How does a small helical protein grip a surface where exposed aromatic and aliphatic side chains lie among charged groups and open stretches of backbone? It has to cover the oily parts without crowding them or stranding polar atoms away from water. That is the problem a polyketide cyclase from Mycobacteriaceae poses for this 94-residue minibinder.

Target sequence: MHTTSMRRSVAAPIDDVFDWMADGSNWATVRGMFYSRVHPADGPEPYGVGSLRDFASFGSKVTEVVTRFERPHCIGYRALSSIPPIRHDGGSITFRAIPGGTEVCWTTTLTLKVPVLADVLTRLFLPLVRIGMVNVTATAERALTRR

Starting binder: SSPKMEKLKAILKEKLEKAFDVVKKKLSKKVEKKLKAVLEKFLEFVDALGDEEAKTKAGERVWKEKEKYKGDPAFLKAYLEMVKLFIELVDKDN

In silico complex, binder last:
Amino acid sequence: MHTTSMRRSVAAPIDDVFDWMADGSNWATVRGMFYSRVHPADGPEPYGVGSLRDFASFGSKVTEVVTRFERPHCIGYRALSSIPPIRHDGGSITFRAIPGGTEVCWTTTLTLKVPVLADVLTRLFLPLVRIGMVNVTATAERALTRR
Amino acid sequence: SSPKMEKLKAILKEKLEKAFDVVKKKLSKKVEKKLKAVLEKFLEFVDALGDEEAKTKAGERVWKEKEKYKGDPAFLKAYLEMVKLFIELVDKDN
């Protein structure tokens, strides 16, 4: 299992950053994203626990379920399916108010489920995952600071 | 498509093809053929930028082509190396 994380400040209020990132359909505009869709949960929180995020990028095609949703501080999720295939121990996006904006910490733990060279291929894959995290967060900031 | 968008598409296609040309030098002919098939779909995706529906359909075609080779670790390695190099080439000019 390998863990990768990103820590980045966003010059916007915590509620705005959380809400932008919680709406997975916003991720369709992220650089390197082919598409991003949300299948809403039943009830009052359509992006909350039980909702599905269905997206594809340069690096992966993923369906994931939201497993924690604690507005405005935490979104937890788990991959239900992925290409390339992965064992996924989970991912989390946390949000903390700081002077001048919001600190976003994004962590995920996974390994590629491949028969040969799994460690090498996972180490090659994880930088692409981290670039995706940065691109989502940077896109959120650009959207929220352009008004 | 705007003149700015057309310039961006041309730059992205050039960098993607360069990344492919570098990676192919160490591939078997069978793996090179698989990577080339995916590259062609990826080039179509770049051409579709600026139209959300076209971009989505082109992205699905990239993934449909890649799924044909999902059981081939040599292909997966070659693809990840090509994408990593592509990103590095794009970032170098920024």

All structures and binding outcomes here are computed, and none is measured. Each step mutates the current lead, meaning the best design so far, beginning with the starting binder.

On binder helix 3, K55 hydrogen-bonds to the backbone of target A28. What does K55F do?

Prediction: Predicted affinity falls sharply, and no reliable bound arrangement emerges. Phenylalanine's side chain cannot donate a hydrogen bond, so the mutation probably removes a polar anchor.

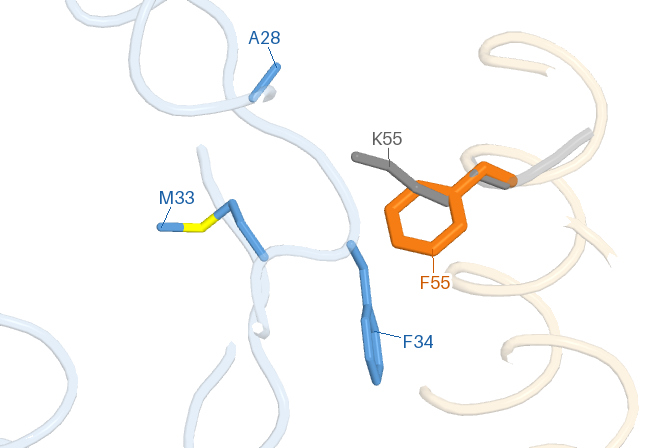
K55F overlaid on the earlier design's pose, with the old side chain gray, the new one orange, and target A28, M33 and F34 blue. In every panel, a dashed line is a polar contact in that particular model; only those that persist from model to model count as bonds in the text.

L8, on binder helix 1, has no lasting contact with the target. Does L8E matter?

Prediction: Predicted affinity holds about level. The glutamate also stays clear of the target, which likely explains the indifference. The mutation is not kept.

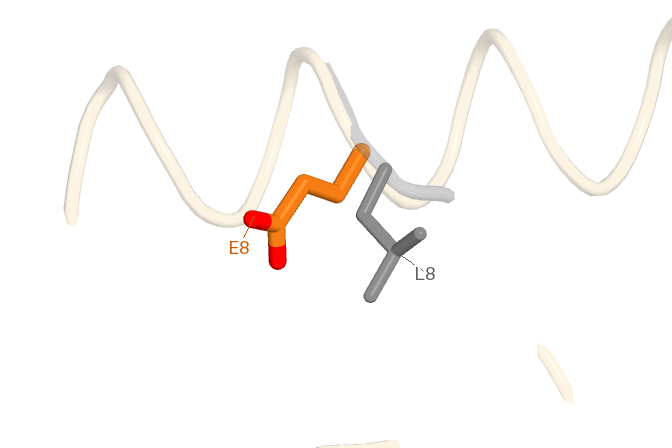
L8E, with no target residue near enough to draw.

Binder G59, in helix 3, just grazes target F34. What happens when G59L gives it a side chain?

Prediction: This is a far poorer predicted binder, with no convincing placement on the target. Glycine may let the helix approach more closely than leucine allows.

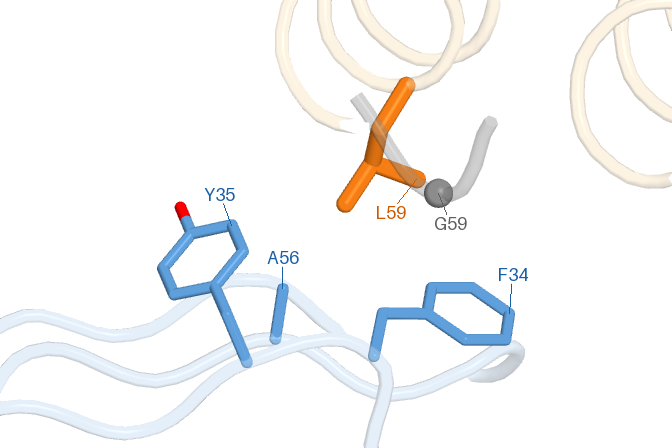
G59L with target F34, Y35 and A56.

In the same helix, T56 rests against target Y35, while binder K57 has no consistent partner. How does T56A/K57A fare?

Prediction: There is little change in predicted affinity, and the current lead stays. Binder A56 only brushes target F34 and Y35, suggesting that the threonine's packing is dispensable.

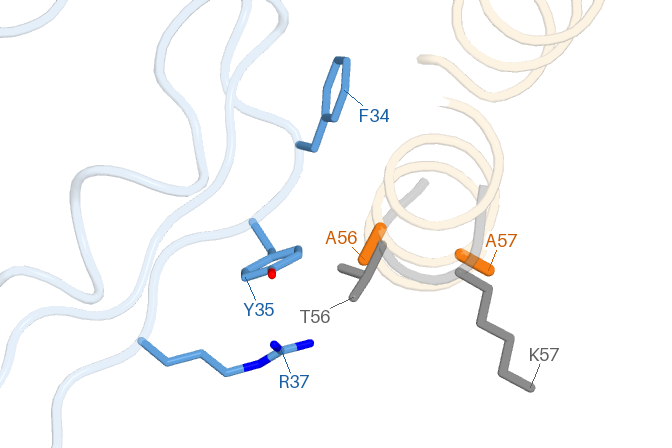
T56A/K57A with target F34, Y35 and R37.

F45, on binder helix 2, lies against target F34. What follows from F45D?

Prediction: Predicted affinity falls steeply, and the complex cannot be modelled with confidence. A likely reason is the cost of pulling a carboxylate out of water to face a nonpolar ring.

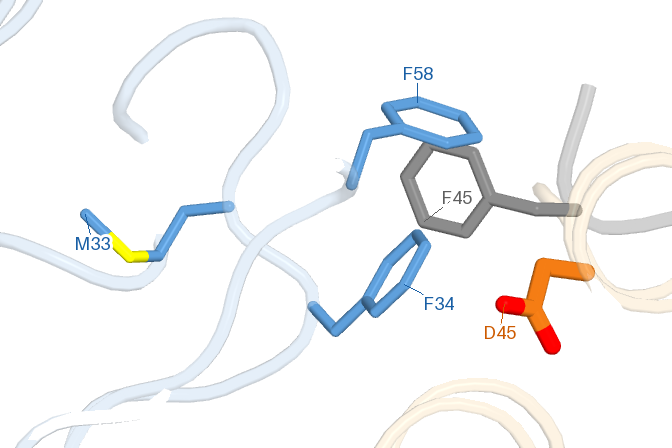
F45D with target M33, F34 and F58.

F45Y/E60D changes that same neighbor of target F34 and shortens helix 3's E60, which touches target Y35 and forms a salt bridge with target R37. What is the effect?

Prediction: The variant is a comparable predicted binder and is set aside. Binder Y45 still meets target F34, but D60 loses the salt bridge and only skims target Y35. Binder W63 and L76 also lose touch with target A56 and P84, respectively. The salt bridge seems inessential, though the paired mutations could mask each other.

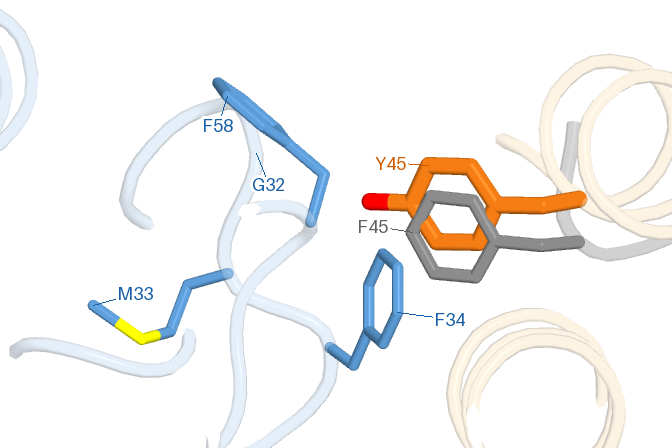
F45Y with target G32, M33, F34 and F58.

Binder W63, in helix 3, nestles among target F34, A56, S57, G59, S60, K61 and I83, and hydrogen-bonds to the S57 backbone. How does W63F compare?

Prediction: Predicted affinity is much the same, so tryptophan stays. Phenylalanine gives up the hydrogen bond and the contact with target G59 but keeps the rest. Aromatic packing appears to matter more here than that bond.

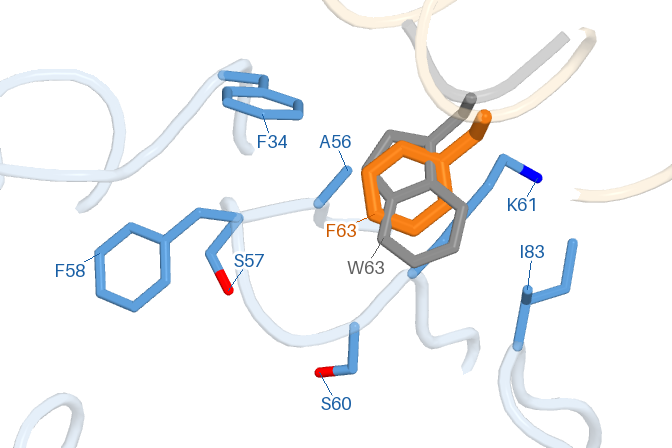
W63F with target F34, A56, S57, F58, S60, K61 and I83.

Return to binder E60, the partner of target Y35 and R37. What does E60Y bring?

Prediction: It makes a poorer predicted binder whose position on the target is uncertain. Since the aspartate variant tolerates losing the salt bridge, tyrosine's bulk or the missing negative charge is the more plausible cause.

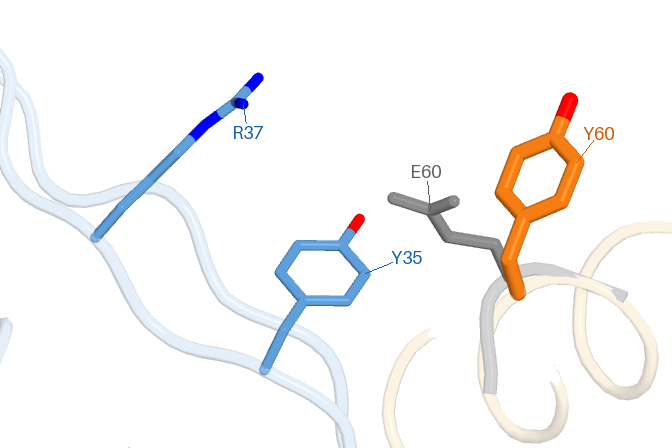
E60Y with target Y35 and R37.

On binder helix 4, V83 contacts target L128. Does the larger side chain of V83Y make a difference?

Prediction: Predicted affinity hardly moves, and valine remains. Y83 reaches target F58 and G59 as well as L128, and binder F42 picks up target F34. The contacts do not explain why this extra packing earns nothing.

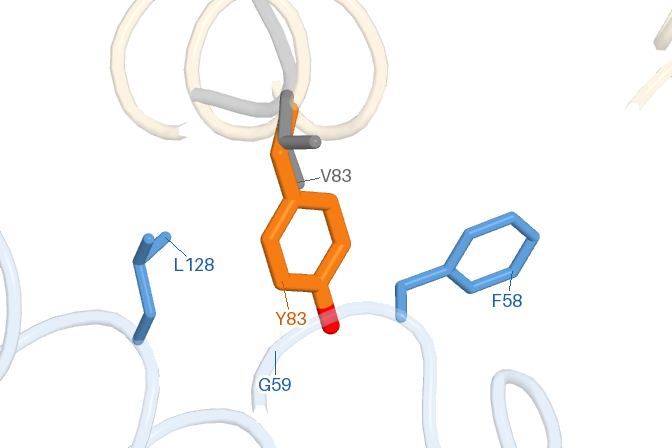
V83Y with target F58, G59 and L128.

G71, in a binder loop, has no regular target partner, and V90 in helix 4 lightly touches target R31. What comes of G71Y/V90A?

Prediction: Predicted affinity rises, and both mutations enter the current lead. Y71 settles against target P85, while A90 makes no persistent contact. An aromatic ring against proline is a plausible source of the gain, but neither mutation is tested alone.

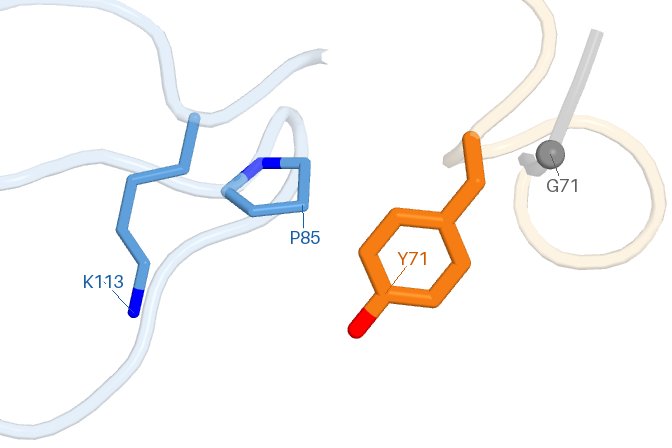
G71Y with target P85 and K113.

Binder L80, in helix 4, sits against target L124 and F125. How does the site respond to L80F?

Prediction: The result is a better predicted binder and becomes the current lead. F80 keeps both partners and adds target L112 and L128, although binder P73 loses target P115. The larger ring probably fills this hydrophobic patch more completely.

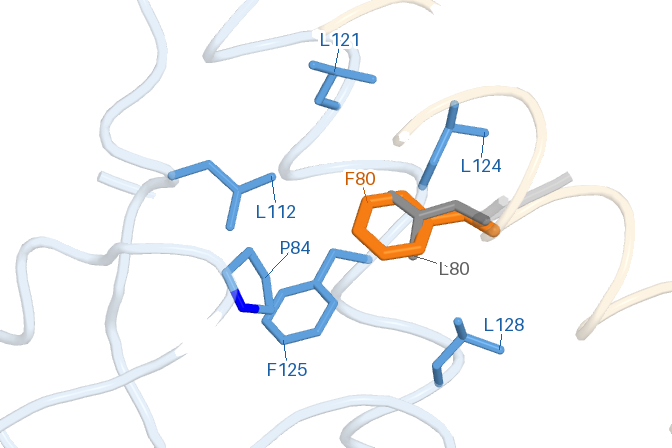
L80F with target P84, L112, L121, L124, F125 and L128.

One turn away, binder K77 leans on target L121. What if K77A trims it?

Prediction: No real shift in predicted affinity follows, and lysine is retained. A77 makes only glancing contact with target L121 and L124, so the long side chain apparently contributes little.

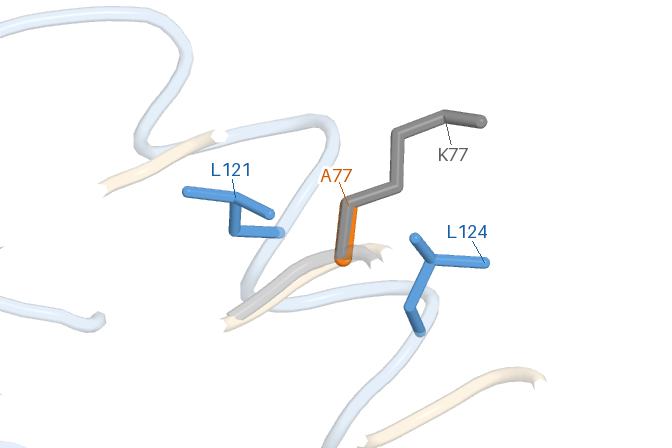
K77A with target L121 and L124.

Back on helix 2, binder F45 still faces target F34. Where does the smaller, branched side chain of F45V lead?

Prediction: Predicted affinity rises, and F45V is carried forward. Valine keeps the contact with target F34. Binder K55 gains packing against that ring and a hydrogen bond to the backbone of target M33, while binder K70 trades target I83 for P85. A compact nonpolar residue may let neighboring parts of the binder seat better.

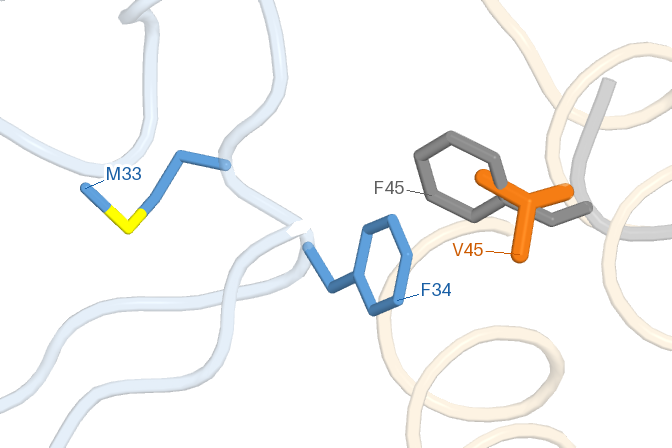
F45V with target M33 and F34.

In binder helix 3, G59 grazes target F34, while W63 contacts target F34, G59, S60, K61 and I83 and bonds to the S57 backbone. What does G59L/W63D do?

Prediction: A large fall in predicted affinity leaves no dependable model of the complex, and the pair is dropped. Aspartate is probably a poor substitute for an aromatic ring here, but G59L alone is already very damaging in the starting binder, so the share of W63D is unknown.

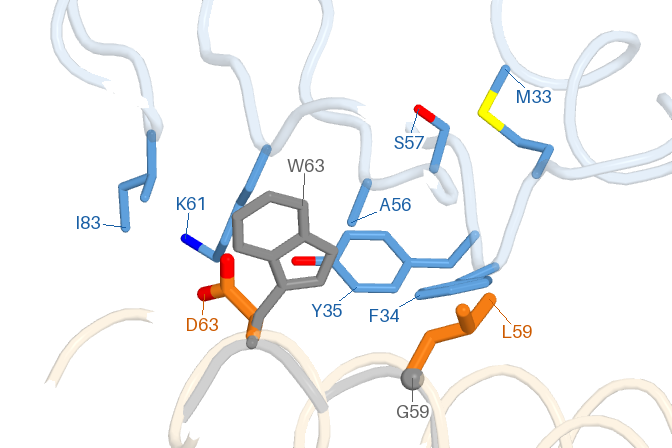
G59L/W63D overlaid on the earlier design's pose, with target M33, F34, Y35, A56, S57, K61 and I83.

Y79, on binder helix 4, hydrogen-bonds to the backbone of target F58. How does Y79I turn out?

Prediction: It yields a better predicted binder, which takes over as the current lead. I79 has no stable target contact itself. Elsewhere, binder F80 gains target P84, and binder K84 gains target P127 and L128. Binder K55 loses its bond to target A28, and binder E60 and I87 part from target Y35 and F58, respectively. The benefit may come from helix 4 settling differently, though the contacts do not establish a cause.

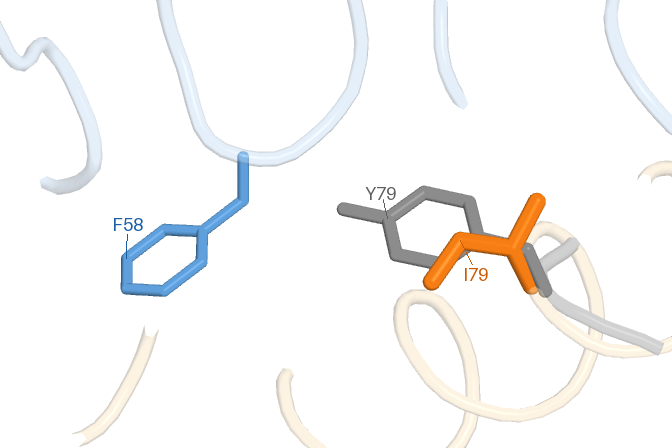
Y79I with target F58.

The best design overall carries F45V/G71Y/Y79I/L80F/V90A. It is a far better predicted binder than the start, with a confidently modelled interface.

Final binder: SSPKMEKLKAILKEKLEKAFDVVKKKLSKKVEKKLKAVLEKFLEVVDALGDEEAKTKAGERVWKEKEKYKYDPAFLKAIFEMVKLFIELADKDN

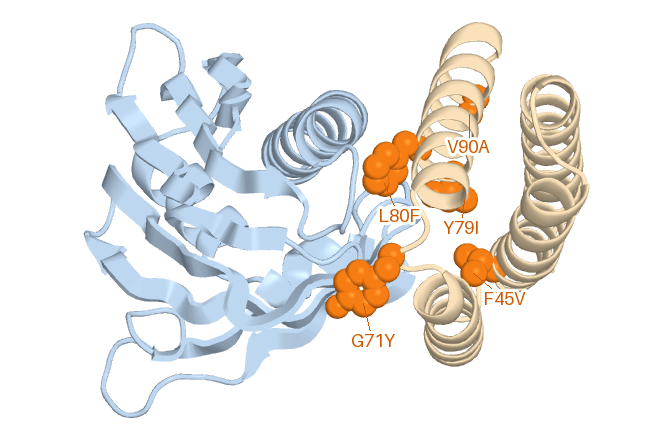
The whole final complex, with the target pale blue, the binder pale orange, and side chains that differ from the start as orange spheres.

What does this target want from a binder? The predictions favor well-fitted nonpolar cover for target F34 and F58, supplied by binder F42, V45, V62, V83 and F86, together with an aromatic ring at binder position 63. They favor phenylalanine at 80, facing the patch around target L112, L124, F125 and L128, and isoleucine over tyrosine at 79. Tyrosine at 71, against target P85, is favored at least when accompanied by V90A.

Among the binder's polar positions, the predictions support lysine at 55, where it can bond to target backbone, and an acidic residue at 60. They argue against phenylalanine at 55, tyrosine at 60, a negative charge at 45, and bulk like leucine's in place of glycine at 59. Fit seems to count for more than size, since predicted affinity rises with a larger side chain at 80 but a smaller one at 45.